# Fitting a minibinder to an Lrp/AsnC regulator

A phenylalanine projects from a helix of our target, its oily ring set among charged and polar neighbours, with a beta strand close by. The target is a bacterial transcriptional regulator of the Lrp/AsnC family, and its partner here is a 91-residue minibinder.

Target sequence: MESLDATDRQILNELQSDGRVSHAELAARVGLSTSACHRRVRRLEAGGFIAGYAMIVNRKAIGRDLDVFVEVSLLSQSKESLRLFESEVGDCPEVLSCHLVAGDADYLLHLAVKDHRDFERIFNRYLSRFTGVSRLRSSFAIRTVHETTRHVL

Starting binder sequence: NNNGSPNDVEIEIVDDPEAGLVYFMLTVGNVTFHFAAERDDLAAQQEIVKYEIRMLSRIEGLGDLSPEGARRGKAELRRALAEVERKMAAA

Computed backbone of the complex, before any changes:
Amino acid sequence: MESLDATDRQILNELQSDGRVSHAELAARVGLSTSACHRRVRRLEAGGFIAGYAMIVNRKAIGRDLDVFVEVSLLSQSKESLRLFESEVGDCPEVLSCHLVAGDADYLLHLAVKDHRDFERIFNRYLSRFTGVSRLRSSFAIRTVHETTRHVL
Amino acid sequence: NNNGSPNDVEIEIVDDPEAGLVYFMLTVGNVTFHFAAERDDLAAQQEIVKYEIRMLSRIEGLGDLSPEGARRGKAELRRALAEVERKMAAA
């Protein structure tokens, strides 16, 4: 695997801040010709350092500003039980992440929902129906202290 | 609360002046809801207790919850709601 040089890191930092920047503007910011910058971006994409491009939704503006963290314990930790649960979690679009964790609970889920009523709907439709659940604990965030998608390089 | 009874209803409200928070916990059977609000945000506290009453009633309809556990839990939550509302009226 090719390592990142300083210019590559600059390009990745700029693109994480402004994914819509033109290659001409990006080139100017990092001190390259447009053609050299284009070749570097393509190499970073081909090398898998750039996984993709997506816009970032303003969750407050769309009213999905309630974070709920759900700890799930299963009755059985057999491979079959884990696989079934993980498939069922995959059916719930409001789940932003699900991690198998070491600790008292088996899984930690993060959901982003509109409000408590929306969570009631999601609980009734999905969470209450998870197969093999021995315990479920939902913790509602009071406020978001920090949240970012950036990896500073 | 401790023997796997299908009718366990536990309510815990913990005032933490040092953190400036009030914690609210409702456990019905194997499901727990855990909330917190700022101590001075009485409207948020009111909404949490109202929501706990609604969720207790909803889960009662889904599961094998004892009538006594449900009645006691609802009575406790209604008393907590009245206390919050009394504080709101005095503020």
């Amino acid at each position: 695997m090719e390592s990142l040089d300083a210019t590559d890191r600059q390009i990745l930092n700029e693109l994480q801040s402004d994914g819509r920047v033109s290659h001409a503007e990006l080139a100017a910011r990092v001190g390259l010709s447009t053609s050299a910058c284009h070749r570097r971006v393509r190499r970073l994409e081909a090398g898998g350092f750039i996984a993709g491009y997506a816009m970032i939704v303003n969750r407050k503006a769309i009213g999905r500003d309630l974070d709920v963290f759900v700890e799930v314990s299963l009755l059985s930790q057999s491979k079959e039980s884990l696989r079934l649960f993980e498939s069922e979690v995959g059916d719930c679009p409001e789940v932003l992440s699900c991690h198998l964790v070491a600790g008292d609970a088996d899984y930690l889920l993060h959901l982003a929902v509109k409000d408590h009523r929306d969570f009631e709907r999601i609980f009734n439709r999905y969470l209450s129906r998870f197969t093999g659940v021995s315990r479920l604990r939902s913790s509602f965030a009071i406020r978001t202290v920090h949240e970012t998608t950036r990896h500073v390089l | 609360n401790n023997n796997g009874s299908p009718n366990d209803v536990e309510i815990e409200i913990v005032d933490d002046p040092e953190a400036g928070l009030v914690y609210f916990m409702l456990t019905v059977g194997n499901v727990t809801f855990h909330f917190a609000a700022e101590r001075d945000d009485l409207a948020a506290q009111q909404e949490i207790v109202k929501y706990e009453i609604r969720m207790l009633s909803r889960i009662e309809g889904l599961g094998d919850l004892s009538p006594e556990g449900a009645r006691r839990g609802k009575a406790e939550l209604r008393r907590a709601l009245a206390e919050v509302e009394r504080k709101m009226a005095a503020a």

Each round makes one or more replacements in the best design so far. All structures are computer models, and the effects on binding are predicted from them, not measured.

## Round 1: F33P, F35M and M55I

With F33P, F35M and M55I, the binder is expected to bind less tightly. Positions 33 and 35 lie on its third strand, and 55 on its first helix. Neither this variant nor the starting design can be placed reliably on the target, so there are no contacts to compare. Proline lacks the backbone NH that strands use for pairing, which may contribute. The starting design stays.

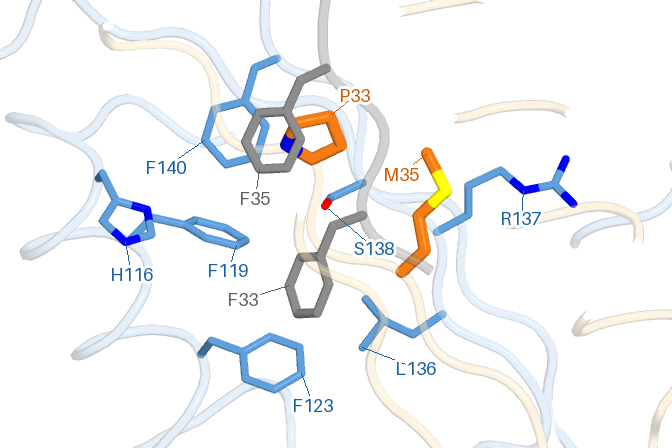
F33P and F35M, with old side chains in gray and new ones in orange, near target residues in blue, including His116, Phe119, Phe123 and Phe140. Throughout, dashed lines are the polar contacts of just the one model drawn; some don't hold up in repeat predictions, and the text doesn't count them.

## Round 2: M55K

Given M55K, predicted binding to the target drops. A flexible, nonpolar side chain on the binder's helix becomes a charged one. Lysine is costly to bury, but with no dependable placement before or after, that explanation is a guess. Met55 is kept.

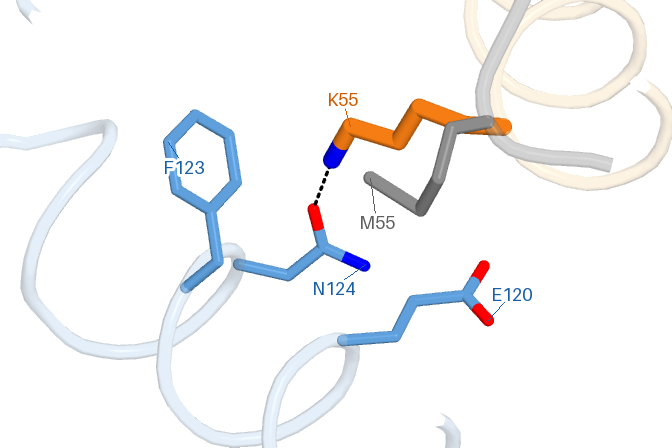
M55K beside target residues Glu120, Phe123 and Asn124.

## Round 3: V31I

Following V31I, the binder is predicted to bind more strongly, and this becomes the best design so far. The model now settles on a definite arrangement, in which Ile31, on the binder's third strand, rests against the target's Phe123 and Leu136.

Isoleucine keeps valine's strand-friendly branching and adds a carbon. In this design, the extra reach may help it span the nonpolar patch between the target's helix and strand.

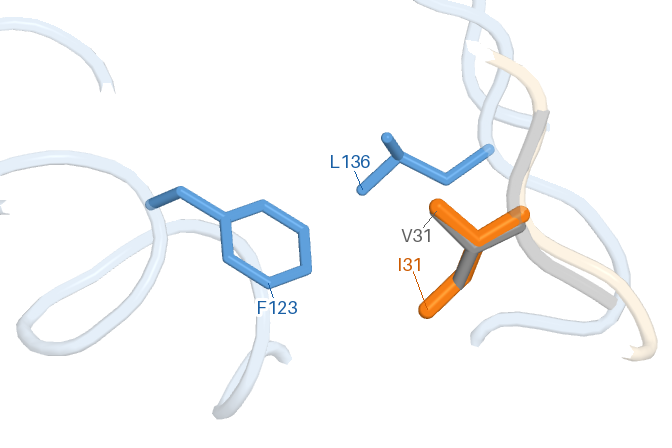
V31I with the target's Phe123 and Leu136.

## Round 4: F35V and R58K

When F35V and R58K are introduced into the best design so far, predicted binding declines. Val35 still touches the target's His116 and Phe140, as the larger ring did. On the binder's helix, Arg58 formed a salt bridge with target Glu120 and leaned on Asn124, whereas Lys58 merely rests against Glu120.

Other contacts shift too, and the binder's Tyr51 loses its hydrogen bond to the backbone of target His116. The lost polar links may explain the decline, though neither replacement is tested alone. Both are dropped.

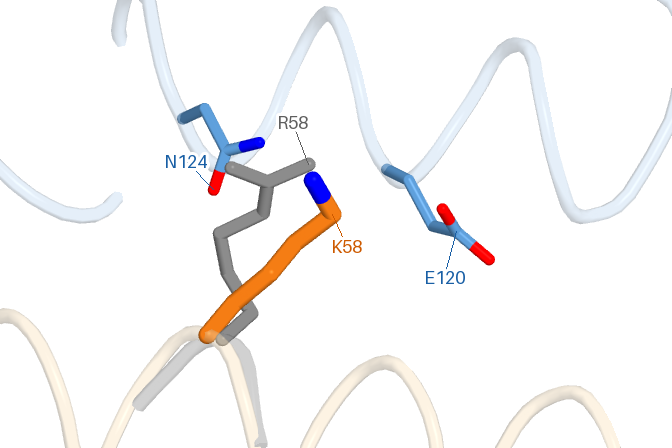
R58K near the target's Glu120 and Asn124.

## Round 5: N30E and T32Y

The N30E and T32Y variant, set against the best design so far, is a weaker predicted binder. Asn30, in a binder loop, hydrogen-bonded to the target backbone at Ser134 and Leu136. Thr32 continued the backbone pairing with Leu136 and Ser138 while lying against Arg137.

The binder's third strand thus extends the target's sheet. The variant has no reliable placement, perhaps because this seam is disturbed, and it is set aside.

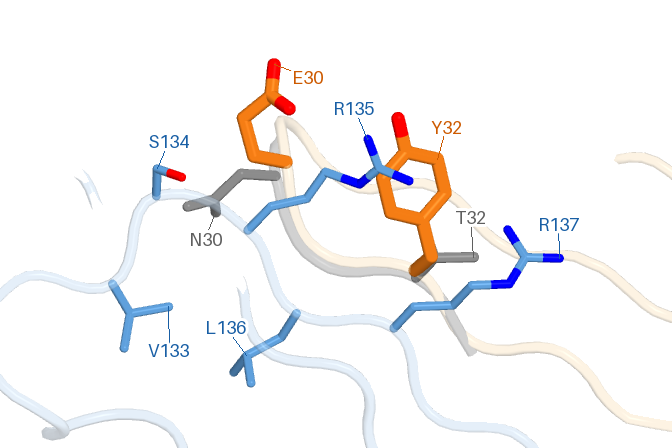
T32Y and N30E along the target stretch from Val133 to Arg137.

## Round 6: T32I, R54K and R58K

With T32I, R54K and R58K, the binder's modelled grip is far looser than before, and its position becomes uncertain. Thr32 lay against target Arg137, while Arg54 and Arg58 both formed salt bridges with target Glu120. Lysine keeps the charge but lacks arginine's broad, flat hydrogen-bonding group. That could matter, as could the less polar side chain at 32. None of the three is kept.

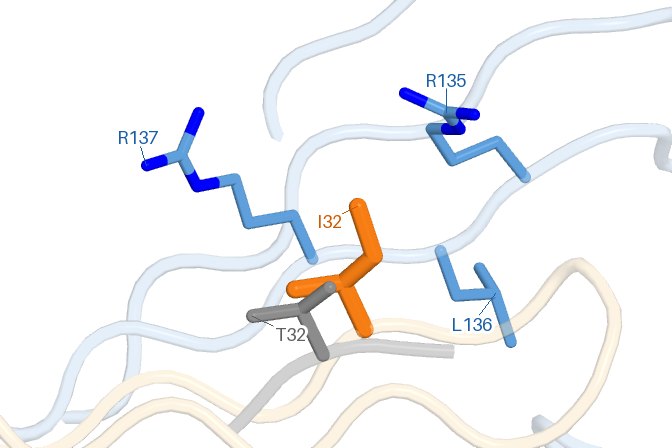
T32I opposite the target's Arg135, Leu136 and Arg137.

## Round 7: I31M and E38Q

With I31M and E38Q, the binder is expected to bind much less tightly. Ile31 sat against the target's Phe123 and Leu136, while Glu38, farther along the strand, had no consistent partner. Unbranched methionine may support the strand less well, and glutamine removes a negative charge near an arginine-rich surface. The variant finds no clear docking position, so contacts cannot decide between these ideas. Both replacements are discarded.

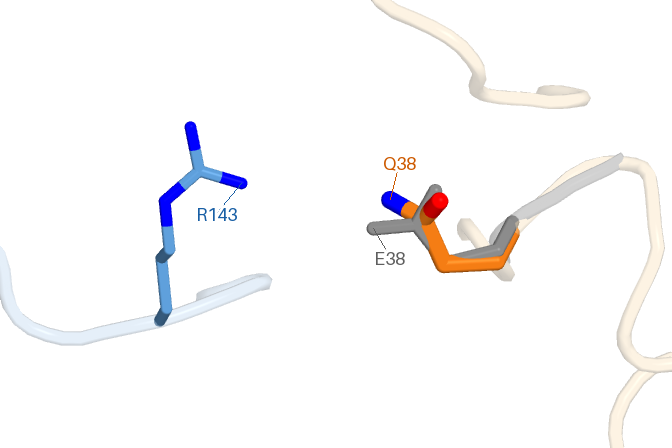
E38Q and the target's Arg143, with the variant overlaid on the earlier design's pose.

## Round 8: I59F

Predicted binding, given I59F, drops sharply. Ile59, on the binder's helix, nestled against target Phe123, but with phenylalanine there the model cannot place the binder with any certainty. Two aromatic rings can pair well if they have room, and the likely problem here is a ring too bulky for the space. Ile59 stays.

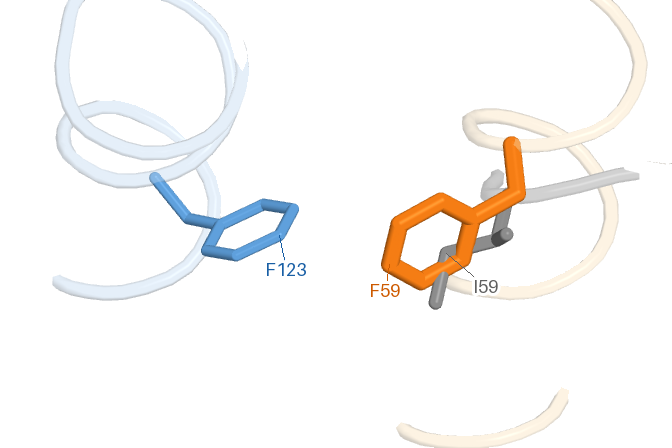
I59F next to the target's Phe123.

## Round 9: Y51F

Following Y51F, the binder is predicted to bind more strongly, and the replacement is carried forward. Tyr51, on the binder's helix, touched the target's His116 and Glu120 and hydrogen-bonded to their backbone. Phe51 gives up that bonding, keeps both neighbours, and also meets the target's Phe119 and Phe140.

Removing the hydroxyl seems to let the ring settle among the target's aromatics. A buried hydrogen bond does not always repay the cost of taking a polar group out of water.

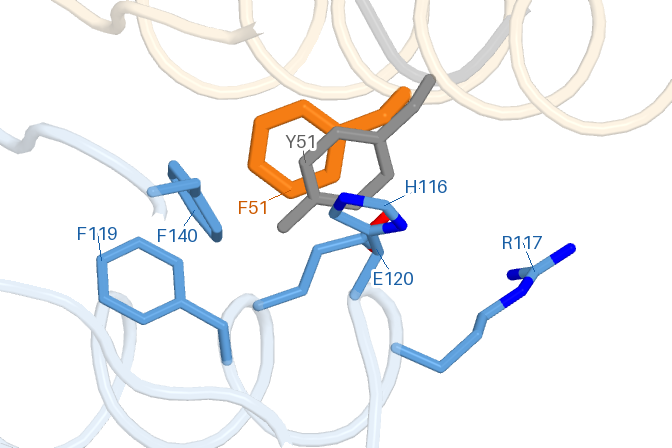
Y51F among the target's His116, Phe119, Glu120 and Phe140.

## Round 10: T32H, F35L and F51I

When T32H, F35L and F51I enter the best design so far, computed binding declines steeply. His32 preserves the backbone pairing and adds a hydrogen bond to target Arg135. However, Leu35 no longer reaches target His116, and Ile51 touches only His116, giving up Phe119, Glu120 and Phe140. Thinner packing around the target's rings plausibly outweighs the new bond, and the variant is dropped.

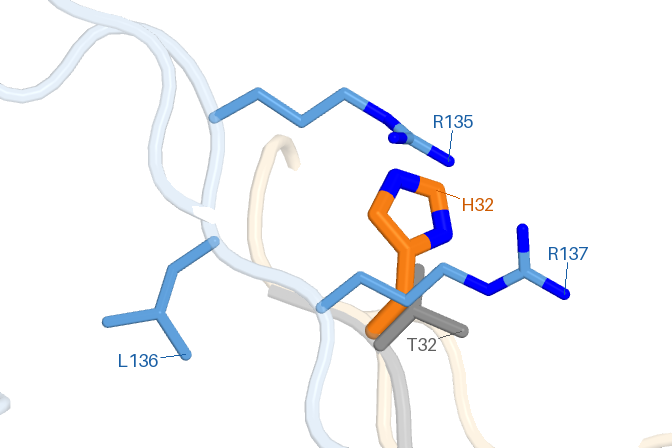
T32H with target residues Arg135, Leu136 and Arg137.

## Round 11: H34N and F51M

The H34N and F51M variant is predicted to be roughly equivalent to the best design so far. On the binder's strand, Asn34 keeps the backbone pairing with target Ser138 and Phe140, but hydrogen-bonds to Ser139 instead of Arg137. Met51 holds on to target His116 and Glu120 while losing Phe119 and Phe140.

Elsewhere, binder Leu21 meets target Ile142 and binder Phe33 meets target Phe123. Gains and losses may cancel, and the variant is not adopted.

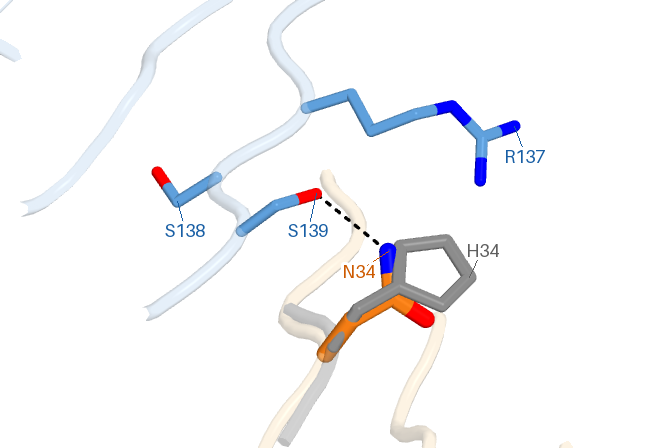
H34N alongside the target's Arg137, Ser138 and Ser139.

## Round 12: H34N and F35N

The H34N and F35N variant's predicted grip is far tighter than before, making it the best design so far. Asn34 lets go of target Arg137 but maintains the backbone pairing and the contact with Ser139. Asn35 still lies against target Phe140 and now hydrogen-bonds to His116, which Phe35 only touched. Binder Leu21 and Phe33 gain the same contacts as in round 11.

A small amide may suit this histidine better than a nonpolar side chain does. Alternatively, H34N may bring a benefit that F51M masked, so the credit belongs to the pair.

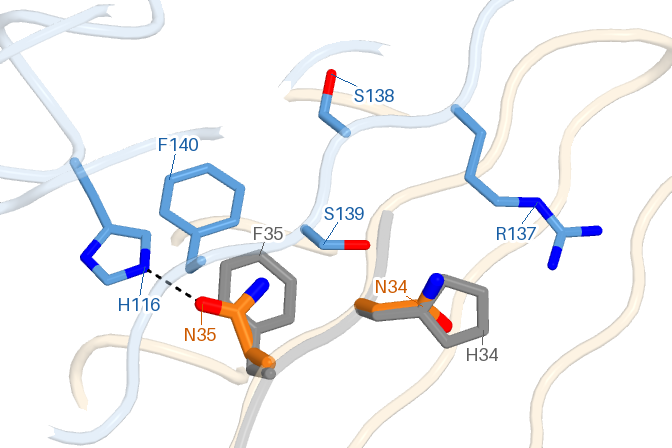
H34N and F35N with the target's His116 and its strand from Arg137 to Phe140.

## Round 13: N34D

With N34D, the binder is expected to bind about as tightly. Asp34 retains the backbone pairing and adds a salt bridge to target Arg137 and a hydrogen bond to Ser139. Binder Glu38 also pairs with target Arg143. Charged groups are already well satisfied by water, which may be why these links bring no clear gain. Asn34 remains.

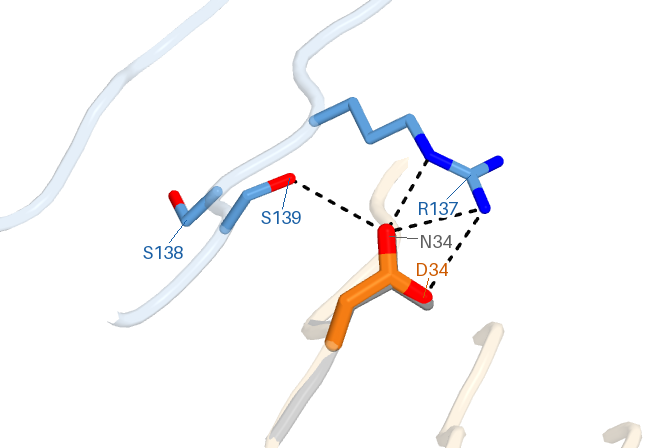
N34D facing the target's Arg137, Ser138 and Ser139.

## Round 14: N30R

Given N30R, modelled binding falls a long way, and the binder loses its well-defined position. Asn30 bonded to the target backbone at Ser134 and Leu136 and lay against Arg135. Arginine might be repelled by Arg135, but glutamate here was also part of a weaker predicted binder in round 5. The broader inference is that this loop prefers asparagine's compact shape, and Asn30 is retained.

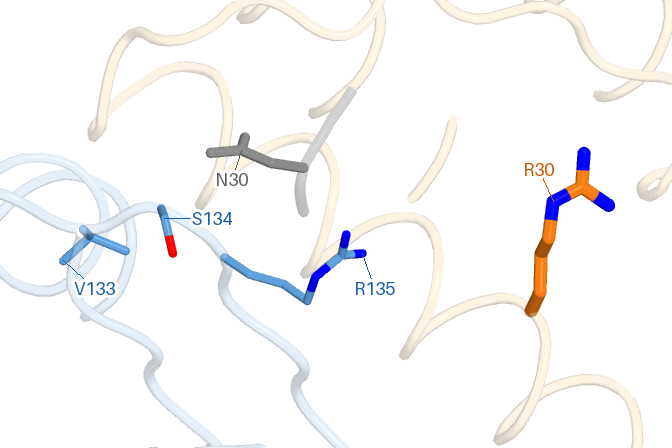
N30R near the target's Val133, Ser134 and Arg135, with the variant superimposed on the earlier design's pose.

## Round 15: R58I

Following R58I, the binder is predicted to bind about as strongly as before. In the best design so far, Arg58 touches and hydrogen-bonds to target Asn124. Ile58 trades that bond for packing across Glu120, Phe123 and Asn124 on the target's helix. The exchange appears even, so Arg58 stays for this round.

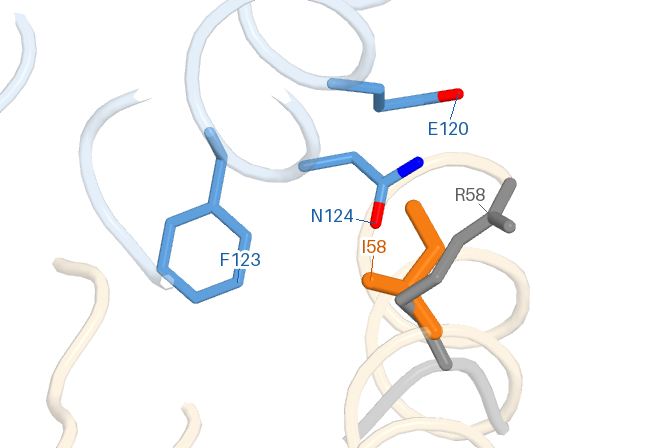
R58I against the target's Glu120, Phe123 and Asn124.

## Round 16: A43E

When A43E is introduced, predicted binding holds roughly steady. Position 43 is on the binder's first helix, and neither alanine nor glutamate makes lasting contact with the target. The new charge probably just sits in water, and it is not kept.

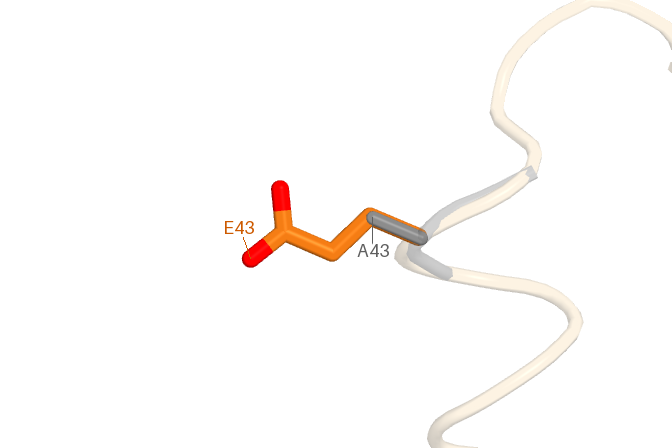
A43E, with no target residue near enough to be drawn.

## Round 17: N34E, F51W and I59Y

Set against the best design so far, the N34E, F51W and I59Y variant is a weaker predicted binder. Glu34 gains a salt bridge to target Arg137, as aspartate did. Trp51 hydrogen-bonds to the backbone of target His116 but loses Phe119. Tyr59 only grazes target Phe123, and binder Met55 loses that ring altogether.

The larger aromatics may keep the two helices from fitting closely, echoing round 8. All three replacements are left behind.

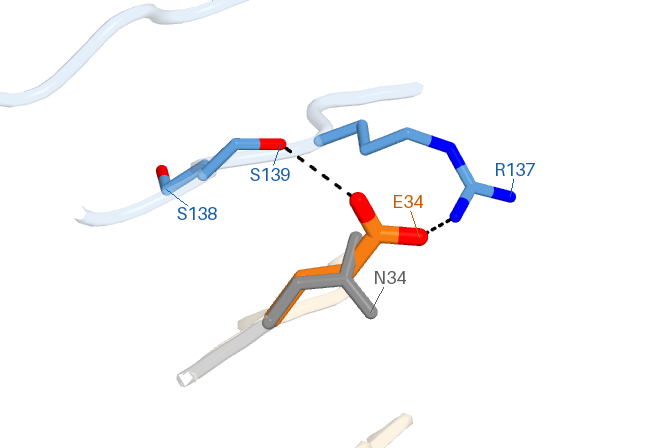
N34E beside the target's Arg137, Ser138 and Ser139.

## Round 18: I31V, R58I and D64R

With I31V, R58I and D64R, the computed grip is tighter than before, and all three are kept. Val31 touches target Phe123 and Leu136, where Ile31 had come to touch only Phe123. Ile58 again swaps a hydrogen bond for packing along the target's helix. In a binder loop, Arg64 reaches the backbone of target Ser128, while Asp64 had no regular partner.

R58I alone made little difference, and valine trailed isoleucine in round 3. Arg64 may supply the gain, or these residues may work better in their new company.

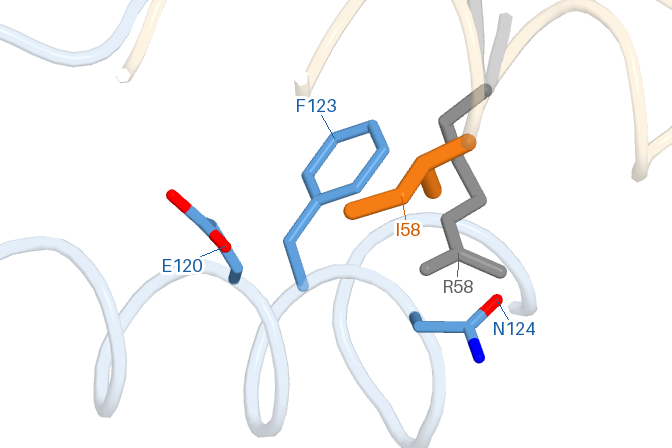
R58I with target residues Glu120, Phe123 and Asn124.

## The resulting design

The round 18 design is the best overall, with a well-defined modelled interface and far better predicted binding than the start. It carries H34N, F35N, Y51F, R58I and D64R, with position 31 back at valine.

Final binder sequence: NNNGSPNDVEIEIVDDPEAGLVYFMLTVGNVTFNNAAERDDLAAQQEIVKFEIRMLSIIEGLGRLSPEGARRGKAELRRALAEVERKMAAA

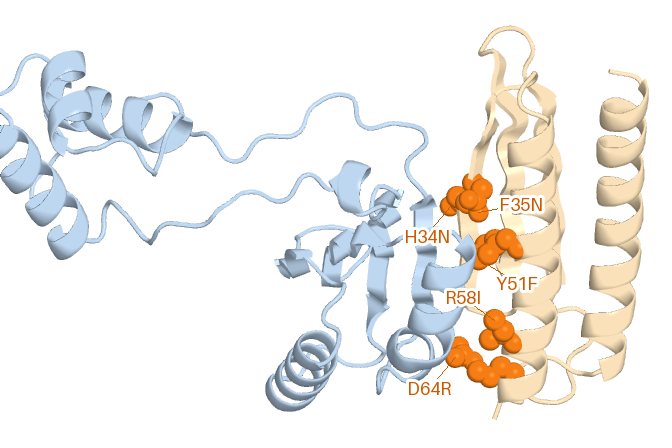
The whole final complex, with the target in pale blue, the binder in pale orange and side chains that differ from the start as orange spheres.

## What this target wants

The predictions favor a binder strand that pairs with the target backbone at Leu136, Ser138 and Phe140. Compact polar residues suit this seam: Asn30 at its entrance, then Thr32 and Asn34, with Asn35 hydrogen-bonding to target His116.

They also favor a nonpolar collar around target Phe123, made of valine or isoleucine at binder position 31, Phe33, Met55 and Ile59. Position 58 accepts isoleucine or arginine. Binder Phe51 fits beside target Phe119 and Phe140, while at the edges Arg54 pairs with target Glu120 and Arg64 reaches the backbone of target Ser128.

On the binder, the predictions argue against arginine at 30, lysine at 55 and an aromatic ring at 59, and they prefer the ring at 51 without a hydroxyl. Extra salt bridges to target Arg137 and Arg143 bring no clear predicted gain, so strand pairing and well-fitted packing come first.